The target is a DUF503 domain-containing protein from the FCB group.

Target sequence: MVVLVGEIQLHLPESSSLKDKRQVIKSLKERIGSRFNVSVAEVDFNELWQRSTVGIAVVSSAMDHAEEVMSKVVDFVERDGRAQVLDVIVEDR

Starting nanobody, numbered sequentially along the chain: QLQLVESGGGLVQAGGSMRLSCAASRNIALATMGWHRQAPGKQRELVAKIWFTQIDYADSVKGRFTISRDNTKNTVYLQMNSLKVEDTAVYYCAAYDLLYKRTYWGQGTQVTVSS

The predicted pose of the binder on its target:
Amino acid sequence: MVVLVGEIQLHLPESSSLKDKRQVIKSLKERIGSRFNVSVAEVDFNELWQRSTVGIAVVSSAMDHAEEVMSKVVDFVERDGRAQVLDVIVEDR
Amino acid sequence: QLQLVESGGGLVQAGGSMRLSCAASRNIALATMGWHRQAPGKQRELVAKIWFTQIDYADSVKGRFTISRDNTKNTVYLQMNSLKVEDTAVYYCAAYDLLYKRTYWGQGTQVTVSS
Repeated sequence: MVVLVGEIQLHLPESSSLKDKRQVIKSLKERIGSRFNVSVAEVDFNELWQRSTVGIAVVSSAMDHAEEVMSKVVDFVERDGRAQVLDVIVEDR
Repeated sequence: QLQLVESGGGLVQAGGSMRLSCAASRNIALATMGWHRQAPGKQRELVAKIWFTQIDYADSVKGRFTISRDNTKNTVYLQMNSLKVEDTAVYYCAAYDLLYKRTYWGQGTQVTVSS
């Protein structure tokens, strides 16, 4: 069993309120959870209008599969376009 | 294993333009992608690298070269404009994979700029 965790650091340049940010982040979390077999949560900057860190956990029998899933999640967030990916930190556990 | 294949090189006159492509065998969202070059008798040098919103260029190519990436095609590009004879080199695509913490190299593509 392998566990891969990722922290996706986001900037939301078009968000003008905490409500705007939370709508985008809630939508991203729901869409990630429905498309990928991962756990997802906002893990930092919950109170900021234009920043968020989204945490992802992937459980798999193989590290290369976990990496592929994580890569697809990050690509999905990037292609969504409402949030700009600033950085990603990835660790196995 | 990540495999990288460069294409688009060739012969071009000074002042001309050329676009290099680097196809990766898997998704590159978790890799820092870059271009290096090695002129005859010289050490391999960084030309450009890209990591999400972070792009870095060698001083000698700033304003003339543009790196870009398309994760849906697993491809990185180097648009080279206003080419000079001193840009003549073998250009290598590189990927530093964050998960496996190793650098992968392509086989290189020759760019020759004639005066």

All structures and binding changes here are computed predictions, not measurements.

## R26Y and Y100R

What happens when an arginine and a tyrosine trade loops? The binder's R26, in CDR1, forms a salt bridge with target E67, while Y100, in CDR3, grazes target M63, D64 and E67.

Predicted binding is far weaker, with no reliable pose. Losing the salt bridge may contribute, but the two effects can't be separated.

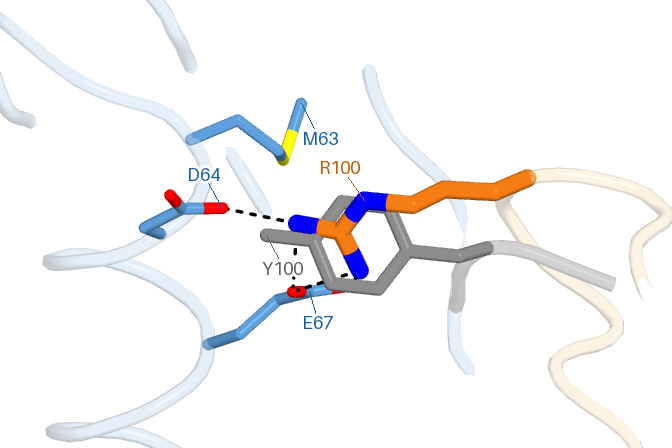
Y100R near target M63, D64 and E67, with the old side chain gray, the new one orange and target residues blue. Each close-up shows one of several predicted models, with close polar atoms joined by dashes; the text follows the consensus of the predictions, so the two can differ.

## Q54Y

The binder's Q54, in CDR2, only brushes target L86. How does a tyrosine fare there?

The calculation strongly disfavors it and finds no convincing complex. Such a light original contact doesn't explain the drop.

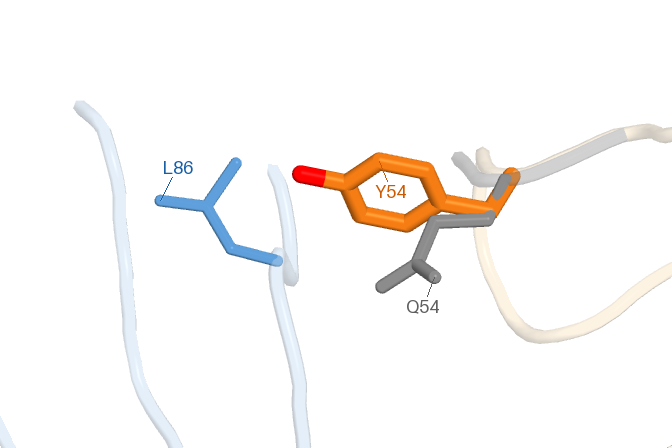
Q54Y beside target L86, overlaid on the parent's pose.

## F52Y

In CDR2, F52 rests against the target's helical V74 and E78 and its strand residues V85, D87 and V88. What does adding a hydroxyl do?

The mutant is a much poorer predicted binder, and its placement is uncertain. In this sequence, the ring may sit where a polar tip is hard to accommodate.

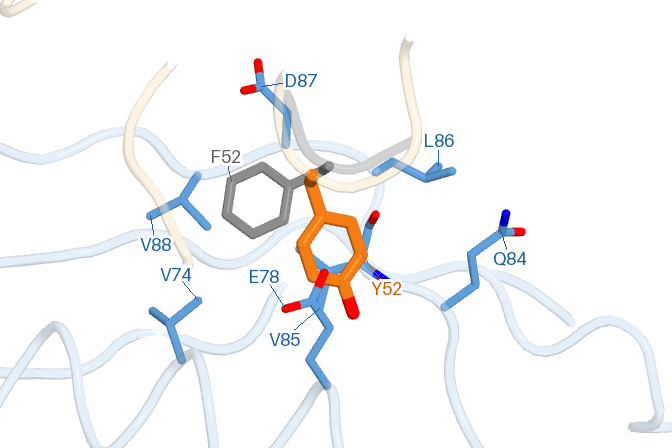
F52Y overlaid near target V74, E78 and Q84 through V88.

## F52Y and L99V

What if that tyrosine comes with a shorter CDR3 side chain? F52 spans the target's helix and strand, and L99 leans on target L4, M63 and E67.

By the model, this pair is far less likely to bind, and no clear pose emerges. Tyrosine alone does similar damage, so valine's effect is unknown.

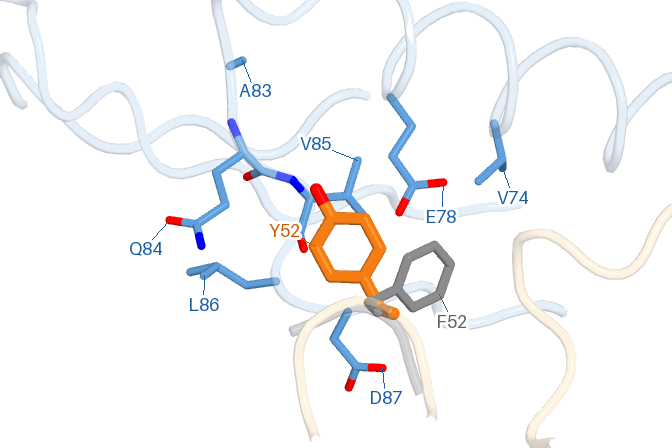
F52Y overlaid near target V74, E78 and A83 through D87.

## L98D

Can aspartate stand in for the CDR3 leucine that lies against target V90?

Predicted binding becomes much weaker, leaving no dependable pose. A charge beside valine would probably lose water contacts without gaining a partner.

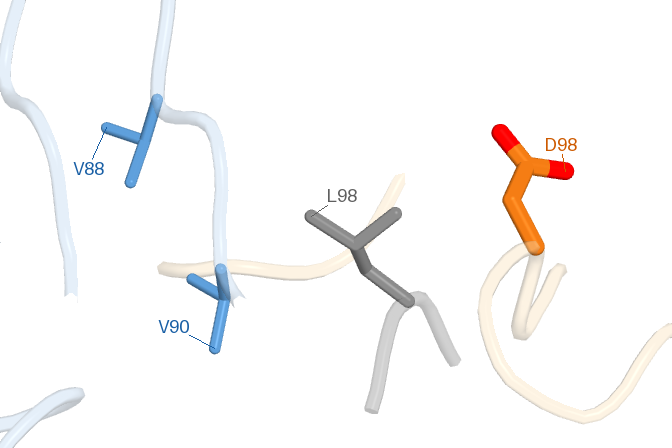
L98D overlaid near target V88 and V90.

## N27E and L30I

In CDR1, N27 touches target S71, and L30 meets target M70, S71 and V90. How does the loop take an acid and a leucine isomer?

This mutant is heavily disfavored by the calculation and can't be placed reliably. Either the new charge or isoleucine's branching near the backbone could disturb the fit.

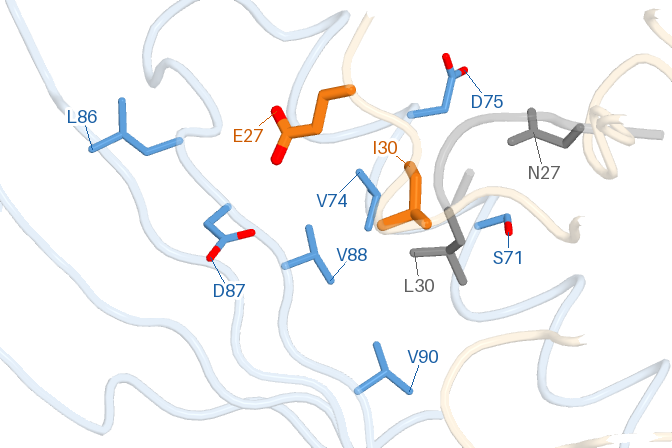
N27E and L30I with target residues including S71, V74 and V90.

## L30F, W51Y and L99R

What about changing all three loops? L30 sits against target M70, S71 and V90, W51 hydrogen-bonds to target D87, and L99 contacts target L4, M63 and E67.

The result is a far poorer predicted binder with no settled pose. Bulk or charge may fit badly where the leucines were, though no single mutation can be blamed.

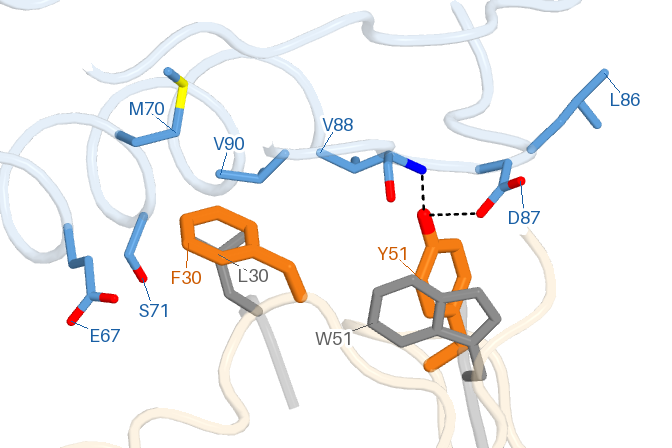
L30F and W51Y with target residues including M70, S71 and D87.

## Y100E

The binder's Y100 lies just within reach of target M63, D64 and E67. Does glutamate suit that spot?

The model makes binding much less likely and offers no trustworthy pose. Repulsion is a plausible cause, since the target's D64 and E67 are acidic and the binder's D97 already sits near E67.

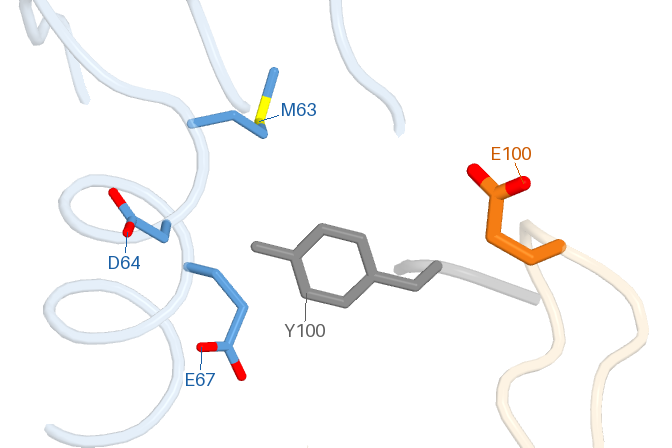
Y100E overlaid near target M63, D64 and E67.

## N27S and W51Q

The binder's N27 rests on target S71, and W51 donates a hydrogen bond to target D87. What do smaller polar residues do here?

Predicted binding is stronger, and this mutant becomes the parent sequence. S27 only skims S71, while Q51 keeps the bond to D87.

Other contacts shift too. The binder's F52 gains target L86, T53 hydrogen-bonds to the backbone of target V85, and L99 replaces L98 against target V90. F52 loses target E78, and T72 loses target R79. Less bulk may let CDR2 settle along the strand, but neither mutation is tested alone.

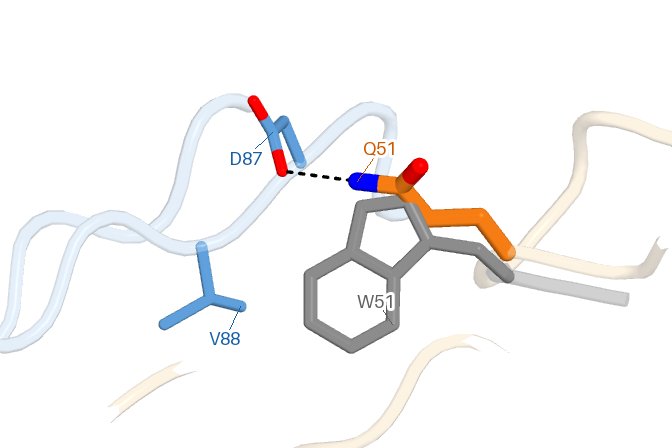
W51Q with target D87 and V88.

## F52Y, T53A and R102E

How does the new parent take two CDR2 mutations and a charge reversal? F52 now lies along target V85 through V88, T53 touches target Q84 and bonds to V85's backbone, and CDR3's R102 has no consistent partner.

The calculation disfavors the trio by a wide margin. With no reliable pose, the contacts can't identify a cause.

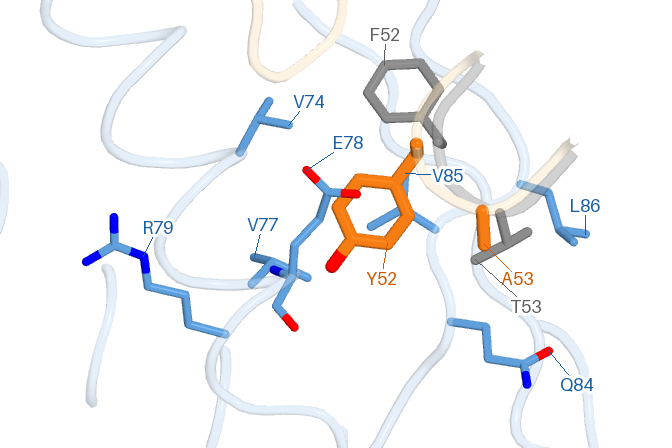
F52Y and T53A overlaid near target residues including E78, Q84 and V85.

## F52Y and Y100R

What if tyrosine at 52 comes with arginine at 100? The parent's F52 covers target V85 through V88, while Y100 lightly contacts target M63, D64 and E67.

This is a much poorer predicted binder, without a well-defined complex. Arginine should complement those acids, so suspicion falls on the tyrosine.

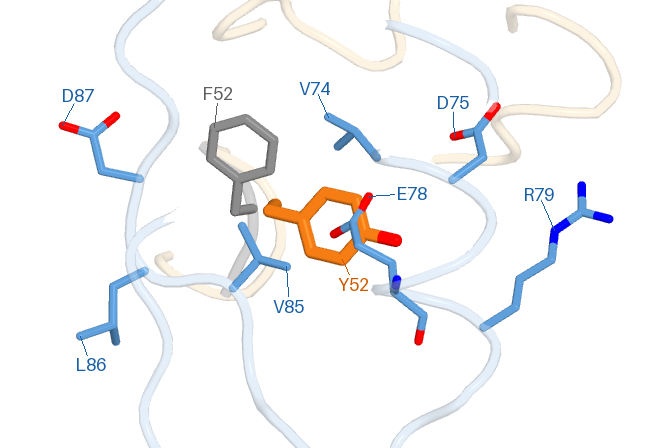
F52Y overlaid near target residues including V74, E78 and V85.

## F52Y with S27 and Q51 in place

How does F52Y fare alone in this parent, where the ring lies along target V85 through V88?

Predicted binding is again far weaker, and the pose is unresolved. The hydroxyl could therefore account for the previous two results.

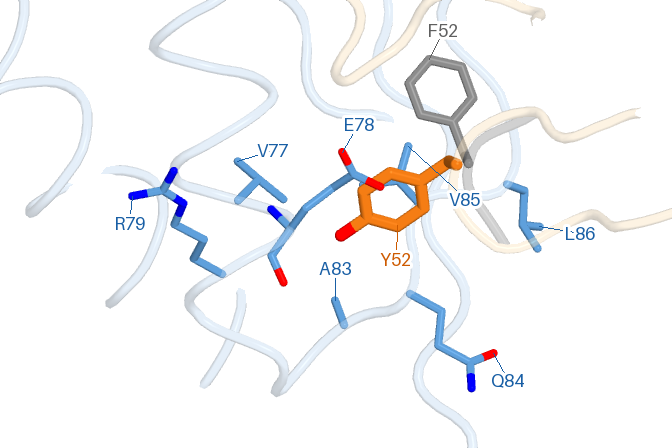
F52Y overlaid near target residues including E78, V85 and L86.

## T53A, Y100R and R102E

What do these three do with F52 left intact? T53 contacts target Q84 and V85's backbone, Y100 grazes target M63, D64 and E67, and R102 makes no lasting contact.

The mutant is more likely to bind, by the model, and all three mutations join the parent sequence. A53 loses threonine's side-chain contacts but keeps the backbone-to-backbone hydrogen bond with V85. R100 forms a salt bridge with E67, and E102 stays unengaged.

The binder's Q54 and K101 also gain hydrogen bonds to the target backbone, at L86 and V90 respectively. These bonds and the charge pairing plausibly help, though the credit belongs to the set.

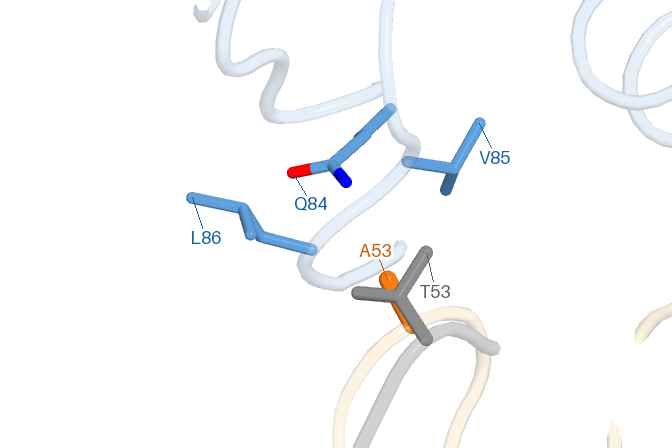
T53A with target Q84, V85 and L86.

## A29R, L99H and K101M

The binder's A29 sits against target S71, L99 touches target L4, E67, V90 and E91, and K101 bonds to V90's backbone. Is there room for different chemistry?

The combination is strongly disfavored by the calculation, which yields no credible pose. Arginine may crowd the helix, or histidine may be too polar for leucine's place.

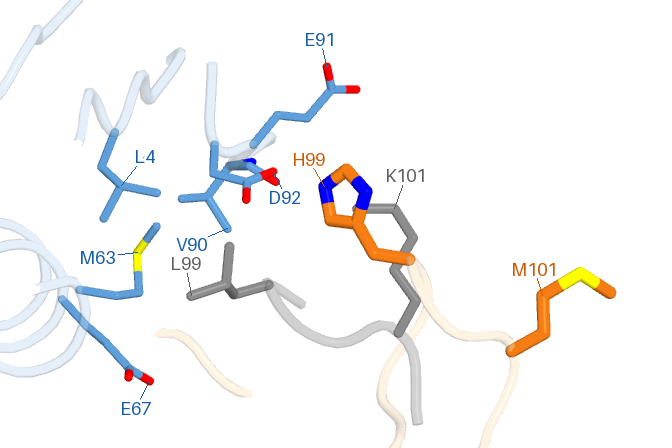
L99H and K101M overlaid near target residues including L4, E67 and V90.

## S27A, F52L and Q54Y

What if CDR2 loses a ring at 52 and gains one at 54, alongside S27A? S27 skims target S71, F52 contacts target V74 and V85 through V88, and Q54 bonds to L86's backbone.

By the model, binding is far less likely, with no clear placement. Leucine may cover too little surface, and Q54Y was already costly in the starting sequence.

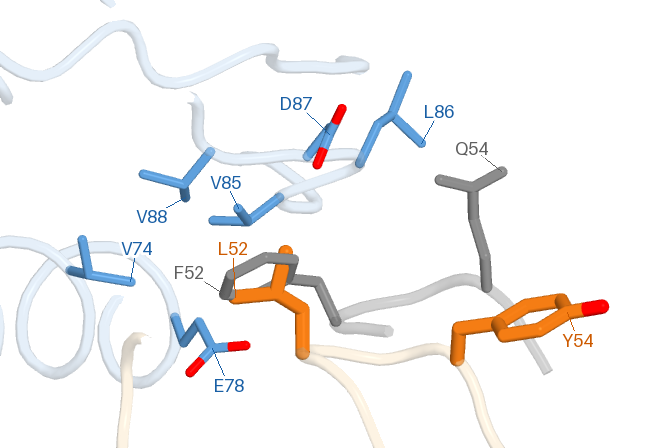
F52L and Q54Y with target V74, E78 and V85 through V88.

## F52N and L99N

Can asparagine replace two hydrophobic residues? F52 bridges target V74 and the V85 to V88 stretch, while L99 meets target L4, E67, V90 and E91.

The mutant is a far poorer predicted binder and lacks a dependable pose. Small amides probably can't supply the same nonpolar packing.

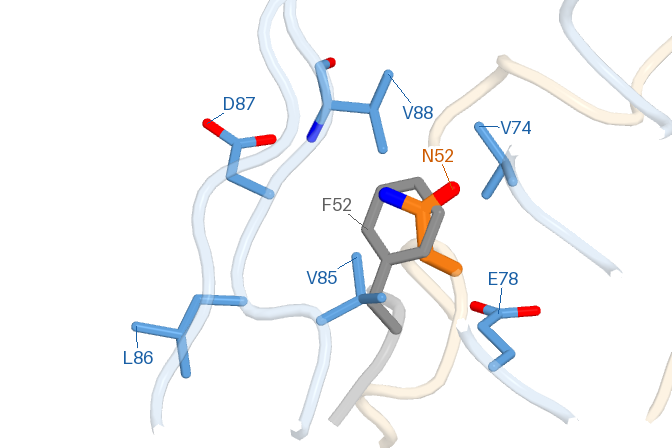
F52N with target V74, E78 and V85 through V88.

## F52Y with A53, R100 and E102 in place

In the current parent, F52 presses on target V74 and V85 through V88. What does tyrosine do in this setting?

Predicted binding is stronger, and the mutation is kept. Y52 retains those contacts and adds target E78, while the binder's L98 gains target V88.

The surrounding mutations may position the ring so that its hydroxyl fits. Neither T53A with R102E nor Y100R was enough earlier, which suggests that tyrosine depends on their combination.

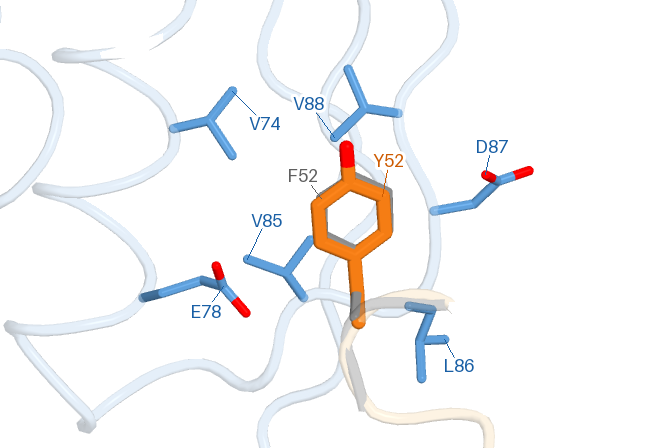
F52Y with target V74, E78 and V85 through V88.

## What this target wants

The best design carries N27S, W51Q, F52Y, T53A, Y100R and R102E. It is a far better predicted binder than the start, with a confidently modelled interface.

Final sequence: QLQLVESGGGLVQAGGSMRLSCAASRSIALATMGWHRQAPGKQRELVAKIQYAQIDYADSVKGRFTISRDNTKNTVYLQMNSLKVEDTAVYYCAAYDLLRKETYWGQGTQVTVSS

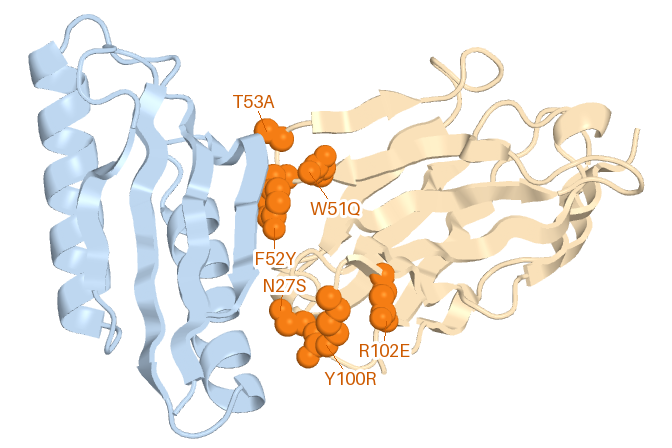
The final complex, with the target pale blue, the binder pale orange and mutated side chains as orange spheres.

The predictions favor an aromatic ring at binder position 52, between the target's V74 and E78 and its V85 to V88 strand. Phenylalanine serves in every parent that precedes the final design, while tyrosine is favored only alongside the other final mutations. The binder's A29, L30, L98 and L99 supply further nonpolar packing.

Along the target's strand, the favored design makes hydrogen bonds from Q51 to D87, and from A53, Q54 and K101 to the backbone. The target's helical acids get complementary partners: R100 for E67, framework R69 for E78, and framework N71 for D75 and E78.

The calculation argues against acids at binder positions 98 and 100 and tyrosine at 54. Losing the ring at 52 or replacing L30 or L99 also looks risky, although that evidence comes only from combined mutations.